Biochemist: The target is FlgN, a flagellar protein from Paenibacillus, or possibly one domain of it.

Target sequence: MDRTEVFAQLQRLPEQLREAELAYYGALGRLEDAKLALHAKECELFNLGIIKGKNEQIRDAEVWQHTHELKRMVIKAKLEVDQTKSEYHYLKNKQDNVQLIAQLLLQLQ

Starting antibody Fv: VH: EVQLVESGGGLVQPGGSLRLSCAASGFDFNDGPMHWVRQAPGKGLEWVASINPENGDTYYADSVKGRFTISADTSKNTAYLQMNSLRAEDTAVYYCARLEFDPYSSELKAYWGQGTLVTVSS VL: DIQMTQSPSSLSASVGDRVTITCRASQSDIWLVAWYQQKPGKAPKLLIYSTYFLQSGVPSRFSGSRSGTDFTLTISSLQPEDFATYYCQQYTRYTWTFGEGTKVEIK

Here is the predicted structure of the unmutated complex.
């Protein structure tokens, strides 16, 4: 990586990091929303007396019948959090490496 | 298919009595509660009373306790609201309503009748 | 016992505006909140139930959310048919409480 490339990366990385951080916090918000929606559906099922099974296995099956799509959405949202977190960490590590390369280039002047 | 039809509204003098009916069709009447909600002219929605048709338990807003009685006849799929000691402030459109969980769609369905007008005036 | 304090009581908006209506529950364990739309001379129409869930046939511009004890109905881009009065409702199996209503008017 030469000086021109280091300079271009240092100019671009702050905005890239800000965008990645906002995407990560957005994904965290969407995960929380998905969890709350799942909980609200469970509250509805129990309040309305829809869940009537005599043992836990039967009750779990009754709940799953009406919540499986919401559970899938929670899993999807968790994956999105992991993906955006990974991108943020990648860019953060890249910035640290570019800064170290820039310091080395100055010392070798 | 699912219908709620109110009847029995009209003009009545203060202190009078009136009985409202809510005829239900298209669902199992015993699977959930029936509700009465009223709306005074130009005003908001006010819950009035509810009944559990399975065991006959009843629930009332404070504004109507002791004056109104909700009941149900499960053989006729009909809920009733007996209104006694009527006051001018009871003037409203009275709706019957029911929230029904549809197990096939996993959705809550809301059913409201068309409303029946009760006017309490000298 | 449960109170639903709805605000604003009225608002004026133009087509395309984002509209937000709020209800505050008097208790923190309330999850079963519905939102209704009512036009003059008609019974209320259910839009949203259990805080988050859109009734079938209701346009996706309507959404429900919660923050603490504050429940919110949002219309992302107001359409001419959305000028109506809106009510929040907490519901239990046997007792109900309605908010005071919010009239949404054309500016």
């Amino acid at each position: 990586m030469d000086r021109t490339e280091v300079f271009a990366q240092l100019q671009r990385l702050p905005e890239q990091l800000r965008e990645a951080e906002l995407a990560y916090y957005g994904a965290l918000g969407r995960l929380e929303d998905a969890k709350l929606a799942l909980h609200a559906k469970e509250c509805e099922l129990f309040n309305l007396g829809i869940i009537k099974g005599k043992n836990e296995q039967i009750r779990d099956a009754e709940v799953w019948q009406h919540t499986h799509e919401l559970k899938r959405m929670v899993i999807k949202a968790k994956l999105e959090v992991d993906q955006t977190k990974s991108e943020y960490h990648y860019l953060k590590n890249k910035q640290d490496n570019v800064q170290l390369i820039a310091q080395l280039l100055l010392q070798l002047q | 298919e699912v219908q709620l039809v109110e009847s029995g509204g009209g003009l009545v003098q203060p202190g009078g009595s009136l009985r409202l009916s809510c005829a239900a069709s298209g669902f199992d009447f015993n699977d959930g509660p029936m509700h009465w909600v009223r709306q005074a002219p130009g005003k908001g929605l006010e819950w009035v009373a509810s009944i559990n048709p399975e065991n006959g338990d009843t629930y009332y807003a404070d504004s109507v306790k002791g004056r109104f009685t909700i009941s149900a006849d499960t053989s006729k799929n009909t809920a009733y609201l007996q209104m006694n000691s009527l006051r001018a402030e009871d003037t409203a459109v009275y709706y019957c309503a029911r929230l029904e969980f549809d197990p096939y769609s996993s959705e809550l369905k809301a059913y409201w009748g068309q409303g029946t007008l009760v006017t309490v005036s000298s | 016992d449960i109170q639903m304090t709805q605000s604003p009581s009225s608002l004026s908006a133009s087509v395309g505006d984002r509209v937000t209506i709020t209800c505050r529950a008097s208790q923190s364990d309330i999850w079963l909140v519905a939102w209704y739309q009512q036009k003059p001379g008609k019974a209320p129409k259910l839009l949203i139930y259990s805080t988050y869930f859109l009734q079938s046939g209701v346009p996706s511009r309507f959404s429900g959310s919660r923050s603490g004890t504050d429940f919110t109905l949002t219309i992302s881009s107001l359409q001419p048919e959305d000028f109506a009065t809106y009510y929040c409702q907490q519901y239990t199996r046997y007792t109900w409480t309605f908010g005071e209503g919010t009239k949404v008017e054309i500016k």

Where is the site?

Structural biologist: It spans a helical stretch from Leu36 to Leu48, the following loop, and a helical patch around His66. Target residues have no prefix, while H: and L: mark the antibody's heavy and light chains, each numbered sequentially. Every structure and binding effect here is computed, not measured.

Biochemist: Each candidate is built on and compared with the best design so far, the template. L:Leu32 rests against Cys43, Glu44 and Asn47. With L:L32F, should we expect improvement?

Structural biologist: No, expect a steep decline. No reliable binding pose emerges, perhaps because the ring is too bulky here.

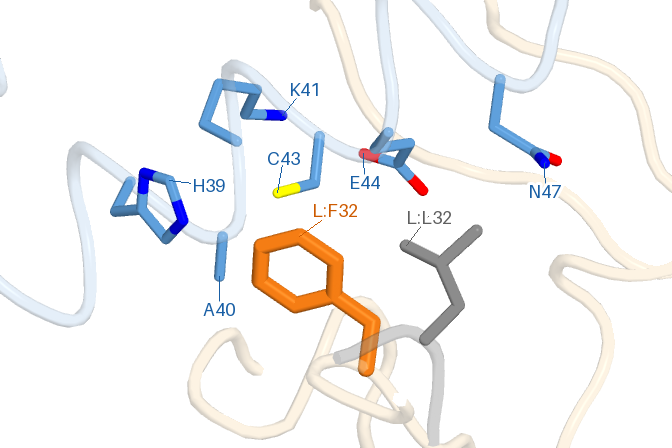
L:L32F overlaid on the template's pose near Cys43, Glu44 and Asn47, with the old side chain gray, the new one orange and target residues blue. These views use one predicted model apiece and draw its polar contacts as dashes; the description keeps to bonds found in a majority of the models.

Biochemist: Framework residue L:Tyr49 leans on Glu44. Would L:Y49N make a stronger or weaker binder?

Structural biologist: Stronger, by prediction, so it becomes the template. Asparagine hydrogen-bonds to Glu44, and its small amide probably suits that carboxylate. Nearby, H:Leu108 gains contact with Glu44 and Leu48, though L:Ser50 and L:Tyr91 each lose a hydrogen bond.

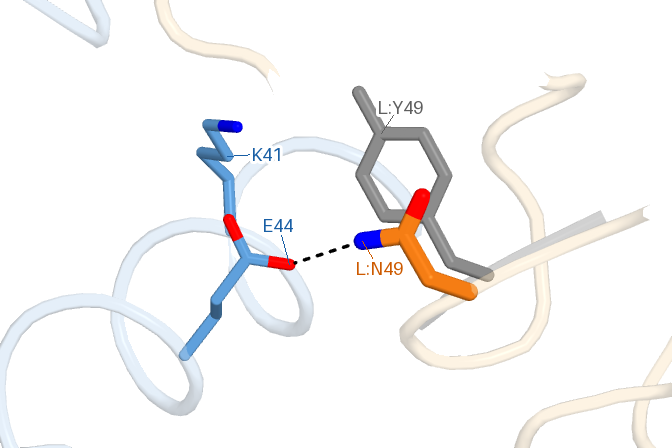
L:Y49N beside Lys41 and Glu44.

Biochemist: H:Phe101 touches Leu45, Ile50 and His66, and H:Leu108 touches Glu44 and Leu48. H:F101I with H:L108V: gain, loss or wash?

Structural biologist: A large predicted loss. Isoleucine misses Leu45, while valine keeps leucine's partners. Shrinking both may loosen the packing, but neither can be blamed alone.

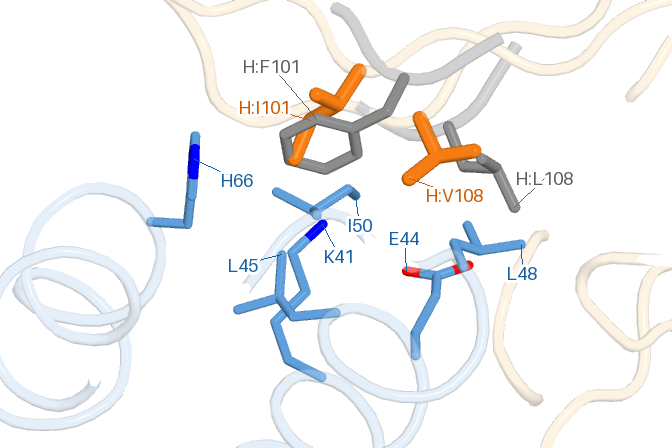
H:F101I and H:L108V among Glu44, Leu45, Leu48, Ile50 and His66.

Biochemist: L:Leu32 now meets Cys43, Glu44 and Leu48, and L:Asn49 bonds to Glu44. Should L:L32I with L:N49R improve things?

Structural biologist: No, expect a sharp drop. Isoleucine trades Leu48 for Ala40 and Asn47. Arginine forms a salt bridge with Glu44 but sits near the positive Lys41. That repulsion may contribute, as may L:Trp31 losing Leu36 and Ala40.

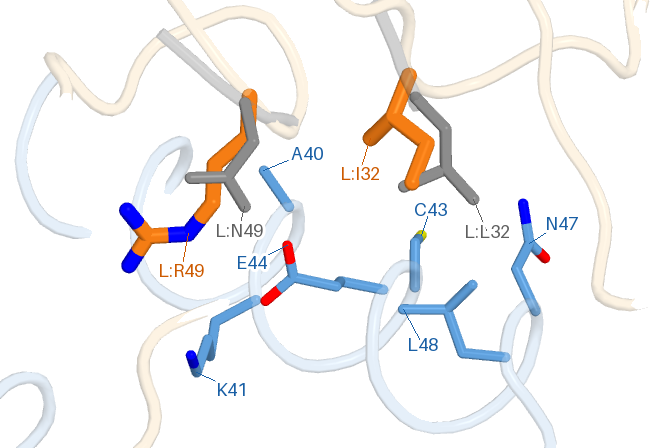
L:L32I and L:N49R near Lys41, Cys43 and Glu44.

Biochemist: L:Trp31 covers Leu36, His39, Ala40 and Cys43. Is L:W31I stronger or weaker?

Structural biologist: Weaker, in the model. Isoleucine reaches only Ala40 and Cys43, suggesting that this patch needs the broad indole ring.

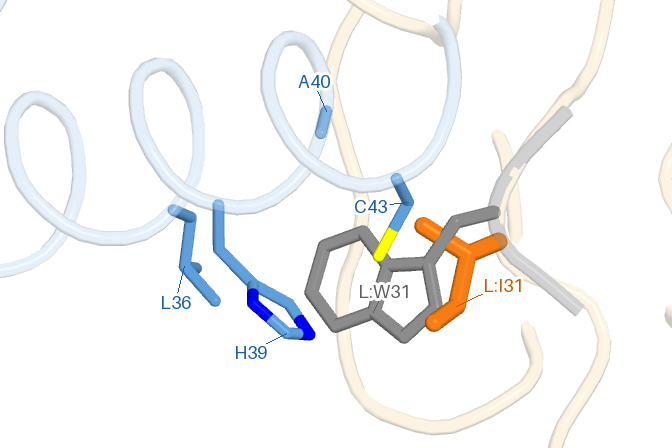
L:W31I facing Leu36, His39, Ala40 and Cys43.

Biochemist: L:Tyr52 lies over Leu36, Ala37 and Ala40. Gain, loss or wash for L:Y52F?

Structural biologist: A predicted wash, so tyrosine stays. Phenylalanine touches the same residues, implying that the hydroxyl adds little on this nonpolar surface.

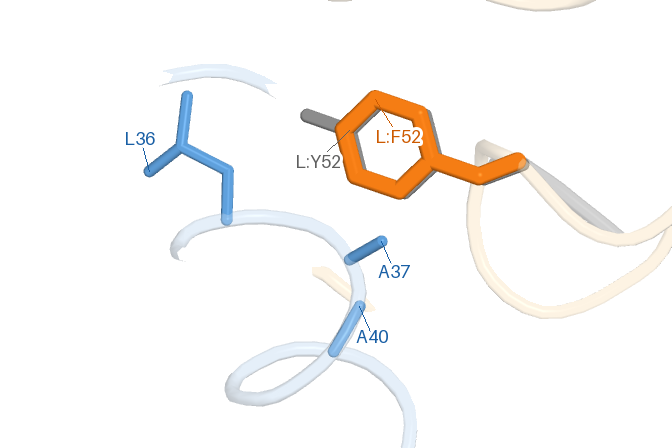
L:Y52F over Leu36, Ala37 and Ala40.

Biochemist: L:Phe53 contacts Ala37, Ala40, Lys41 and Leu70. L:Thr92 grazes Leu48, and L:Arg93 rests on it. Would you expect improvement from L:F53H, L:T92I and L:R93Y together?

Structural biologist: No, expect a major decline, with no dependable pose. Histidine may be too polar beside Leu70, but the replacements cannot be separated.

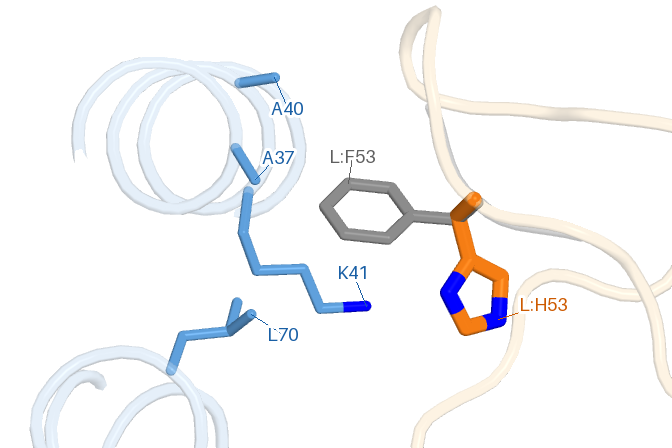
L:F53H overlaid on the template's pose near Ala37, Ala40, Lys41 and Leu70.

Biochemist: H:Phe101 still meets Leu45, Ile50 and His66, while L:Asn49 and L:Ser50 hydrogen-bond to Glu44. Stronger or weaker with H:F101L, L:N49T and L:S50N?

Structural biologist: Predicted weaker. Leucine misses Leu45, threonine only brushes Glu44, and L:Asn50 bonds to the Ala40 backbone instead. L:Trp31 also loses much of its packing, so several causes are plausible.

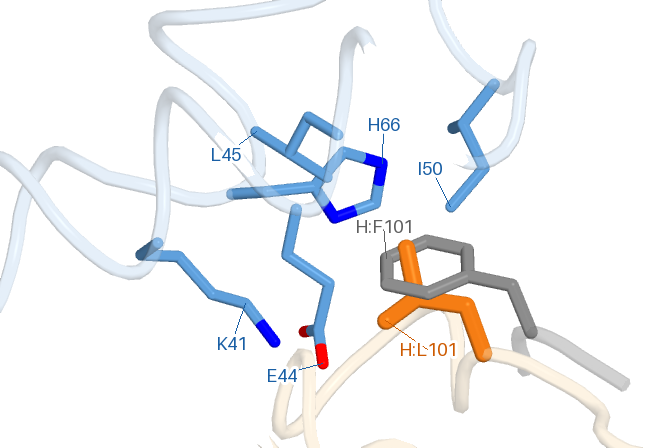
H:F101L near Leu45, Ile50 and His66.

Biochemist: H:Gly32 and H:Asp57 make no lasting target contact, and L:Ser50 bonds to Glu44. H:G32Q, H:D57N and L:S50A: gain, loss or wash?

Structural biologist: A computed gain, and all three enter the template. Glutamine hydrogen-bonds to the Leu48 backbone, while H:Asn57 stays clear of the target. Alanine nestles against Ala40 and Glu44, and L:Tyr91 regains its bond to Glu44. The added reach and the nonpolar fit could both help.

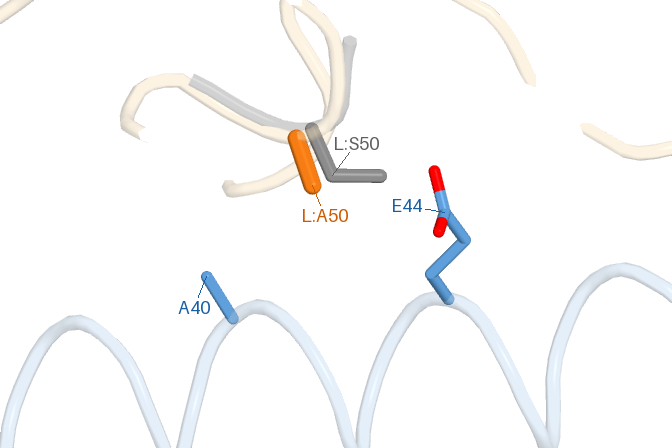
L:S50A against Ala40 and Glu44.

Biochemist: H:Pro103 skims His66, L:Tyr91 bonds to Glu44, and L:Thr92 skims Asn47. Should H:P103L, L:Y91F and L:T92A improve the binder?

Structural biologist: No, expect it to fall a long way, with no trustworthy pose. Phenylalanine lacks the hydroxyl that bonds to Glu44, but an earlier template managed without that bond, so the cause is unclear.

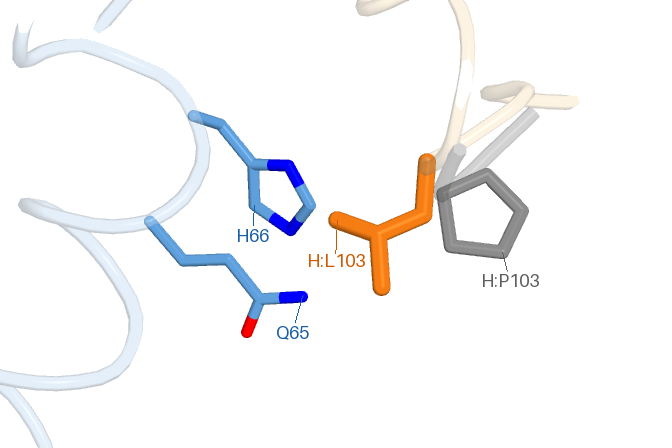
H:P103L overlaid on the template's pose near Gln65 and His66.

Biochemist: H:Leu108 sits against Glu44. Does H:L108W come out stronger or weaker?

Structural biologist: Much weaker, by prediction, and the model cannot place it confidently. Tryptophan probably crowds the space around Glu44.

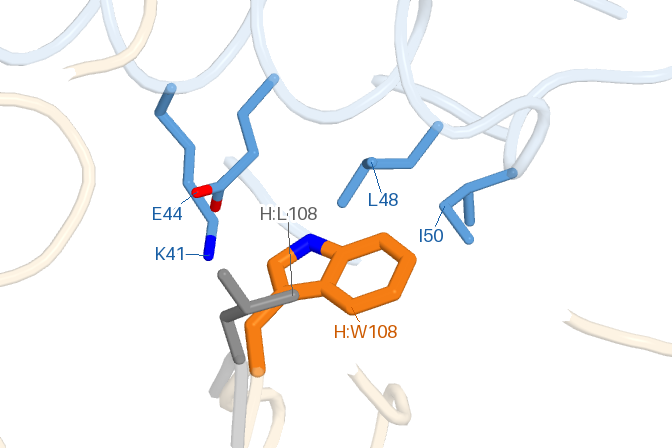
H:L108W overlaid on the template's pose near Lys41, Glu44, Leu48 and Ile50.

Biochemist: H:Ser106 bonds to His66 and, through its backbone, to Lys41. H:Leu108 meets Glu44, and L:Tyr52 covers Leu36, Ala37 and Ala40. Gain, loss or wash for H:S106W, H:L108Y and L:Y52K?

Structural biologist: A heavy predicted loss, without a settled pose. Either new ring could clash, and lysine brings charge to a nonpolar patch.

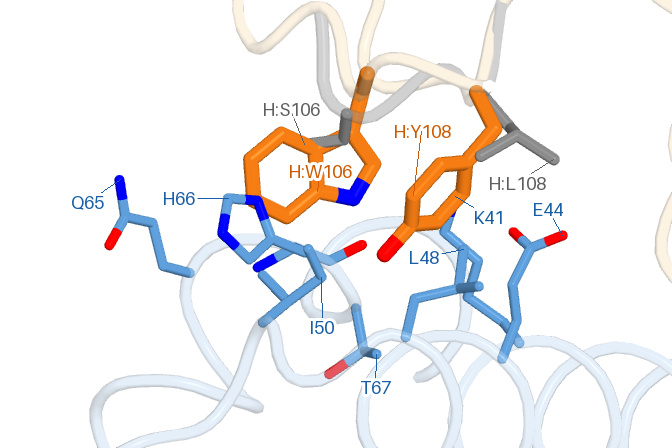
H:S106W and H:L108Y overlaid on the template's pose near Lys41, Glu44 and His66.

Biochemist: Back to L:Trp31, across Leu36, His39, Ala40 and Cys43. Should we expect L:W31T to help?

Structural biologist: No, expect a decline. Threonine loses Leu36 and scarcely reaches the rest. Like isoleucine, it seems too small.

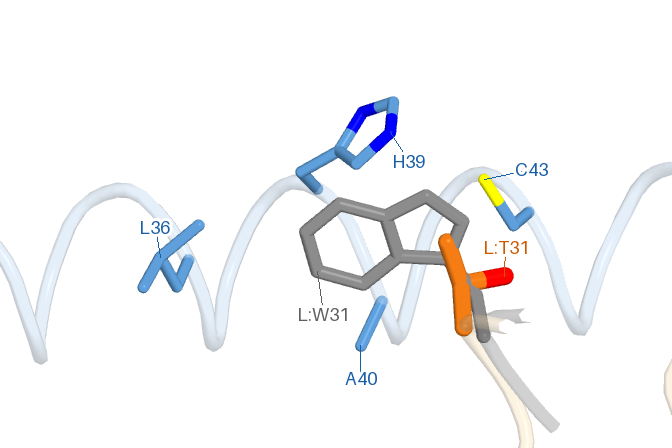
L:W31T facing Leu36, His39, Ala40 and Cys43.

Biochemist: H:Phe101 contacts Leu45, Ile50 and His66, and H:Pro103 brushes His66. Stronger or weaker with H:F101I and H:P103S?

Structural biologist: Predicted stronger, and both join the template. Isoleucine lies against Glu44, Leu48 and Ile50, serine grazes Gln65 and His66, and L:Tyr91 now also leans on Glu44. Removing proline may let the loop settle differently. H:F101I fared badly alongside H:L108V on an earlier template, so context evidently matters.

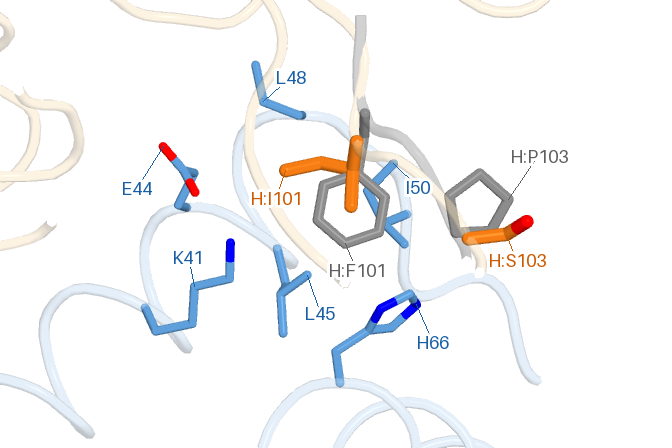
H:F101I and H:P103S near Glu44, Leu48, Ile50 and His66.

Biochemist: H:Ser106 still bonds to Lys41 and His66. H:S106P: gain, loss or wash?

Structural biologist: A large computed loss. The pose shifts, proline lands against Ala37, and H:Gln32 and H:Ile101 let go of Leu48. Proline has neither a hydroxyl nor a backbone NH, which probably explains the lost anchoring.

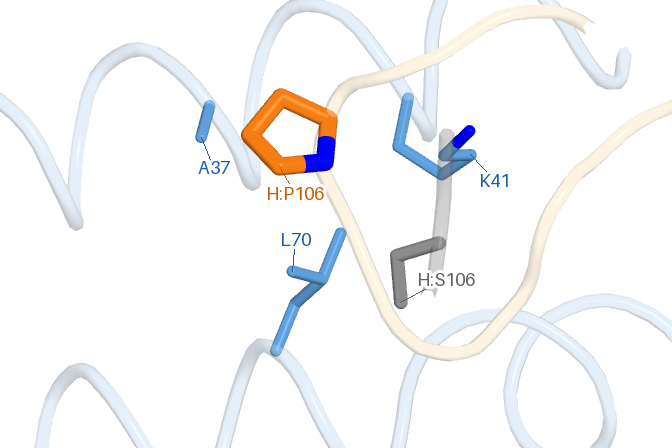
H:S106P near Ala37, Lys41 and Leu70, with the template overlaid on the candidate's pose.

Biochemist: L:Tyr91 both bonds to and rests on Glu44. Would L:Y91R be expected to improve the binder?

Structural biologist: No, expect a severe decline. Despite its opposite charge, arginine hardly touches Glu44. The flexible chain apparently cannot reproduce the ring's fit.

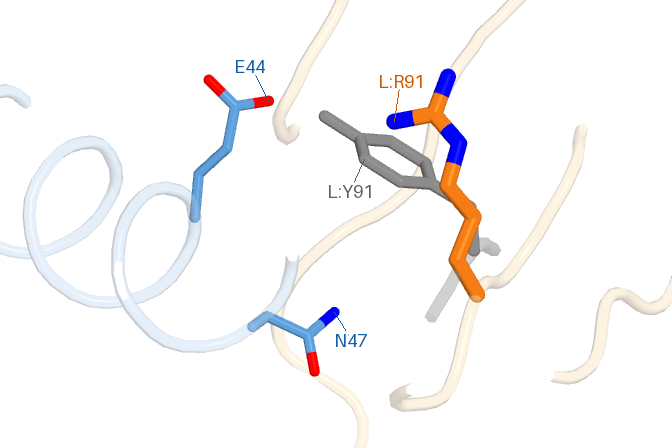
L:Y91R near Glu44 and Asn47.

Biochemist: L:Leu32 touches Cys43, Glu44 and Asn47, and L:Tyr52 covers Leu36, Ala37 and Ala40. L:Arg93 rests on Leu48, its backbone bonded to Asn47. Stronger or weaker with L:L32R, L:Y52T and L:R93N?

Structural biologist: Far weaker, as modelled, with no credible pose. Crowding at L:32 or losing the ring at L:52 might contribute.

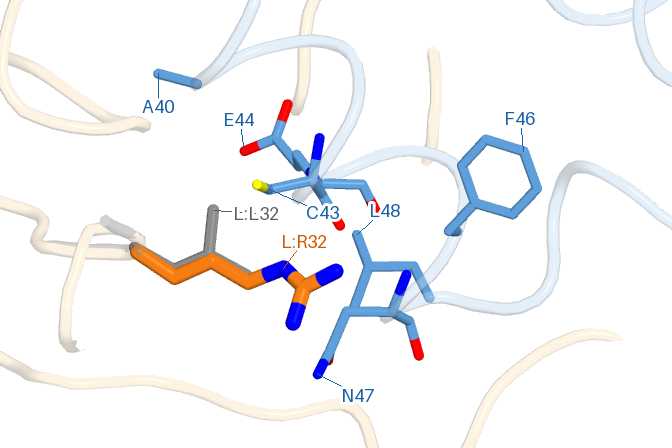
L:L32R overlaid on the template's pose near Cys43, Glu44 and Asn47.

Biochemist: L:Phe53 spans Ala37, Lys41 and Leu70. Gain, loss or wash for L:F53Q?

Structural biologist: A predicted loss. Glutamine keeps only Leu70, suggesting that a nonpolar ring better bridges these helical surfaces.

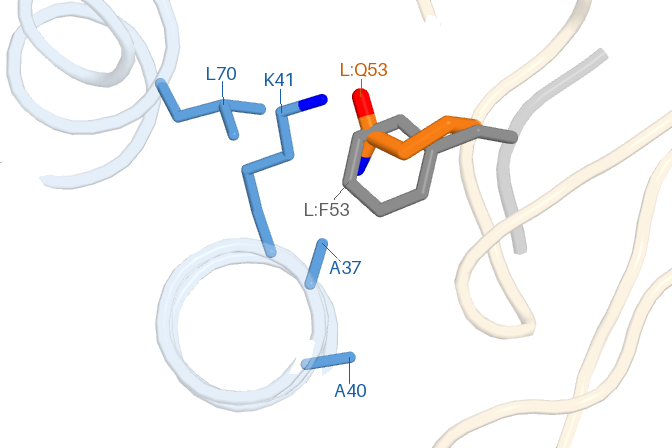
L:F53Q near Ala37, Lys41 and Leu70.

Biochemist: Which design is best overall?

Structural biologist: The template carrying H:G32Q, H:D57N, H:F101I, H:P103S, L:Y49N and L:S50A. It is predicted to bind far better than the starting design, with a confidently modelled interface.

Final sequences: VH: EVQLVESGGGLVQPGGSLRLSCAASGFDFNDQPMHWVRQAPGKGLEWVASINPENGNTYYADSVKGRFTISADTSKNTAYLQMNSLRAEDTAVYYCARLEIDSYSSELKAYWGQGTLVTVSS VL: DIQMTQSPSSLSASVGDRVTITCRASQSDIWLVAWYQQKPGKAPKLLINATYFLQSGVPSRFSGSRSGTDFTLTISSLQPEDFATYYCQQYTRYTWTFGEGTKVEIK

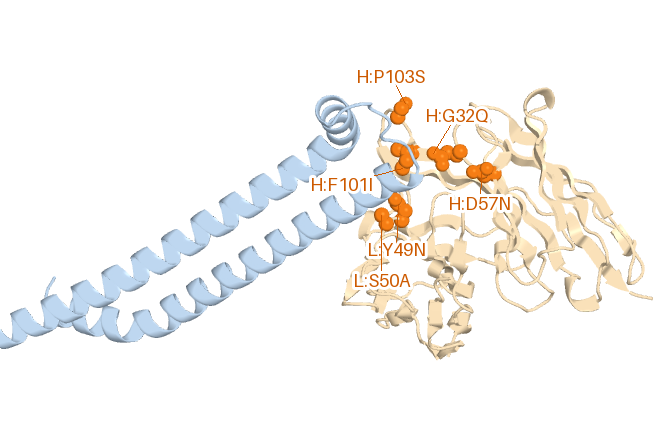
The final complex, with the target pale blue, the binder pale orange and side chains that differ from the start as orange spheres.

Biochemist: So what does this target want from a binder?

Structural biologist: The predictions favor aromatic cover from Leu36 to Cys43 and across to Leu70: tryptophan at L:31, tyrosine or phenylalanine at L:52, and phenylalanine at L:53. Around Glu44, they favor neutral hydrogen-bond donors, L:Asn49 and L:Tyr91, flanked by the aliphatic L:Leu32, L:Ala50 and H:Leu108. H:Ser106 supplies a small polar anchor to Lys41 and His66. Near Leu48, the favored set is H:Gln32 for the backbone bond, H:Ile101 for packing, accompanied by H:Ser103, and L:Arg93, though none of these is tested alone.

They argue against shrinking L:Trp31, a polar side chain at L:53, bulky rings at L:32 or H:108, and proline at H:106. They also discourage adding arginine around Glu44 on the strength of charge alone.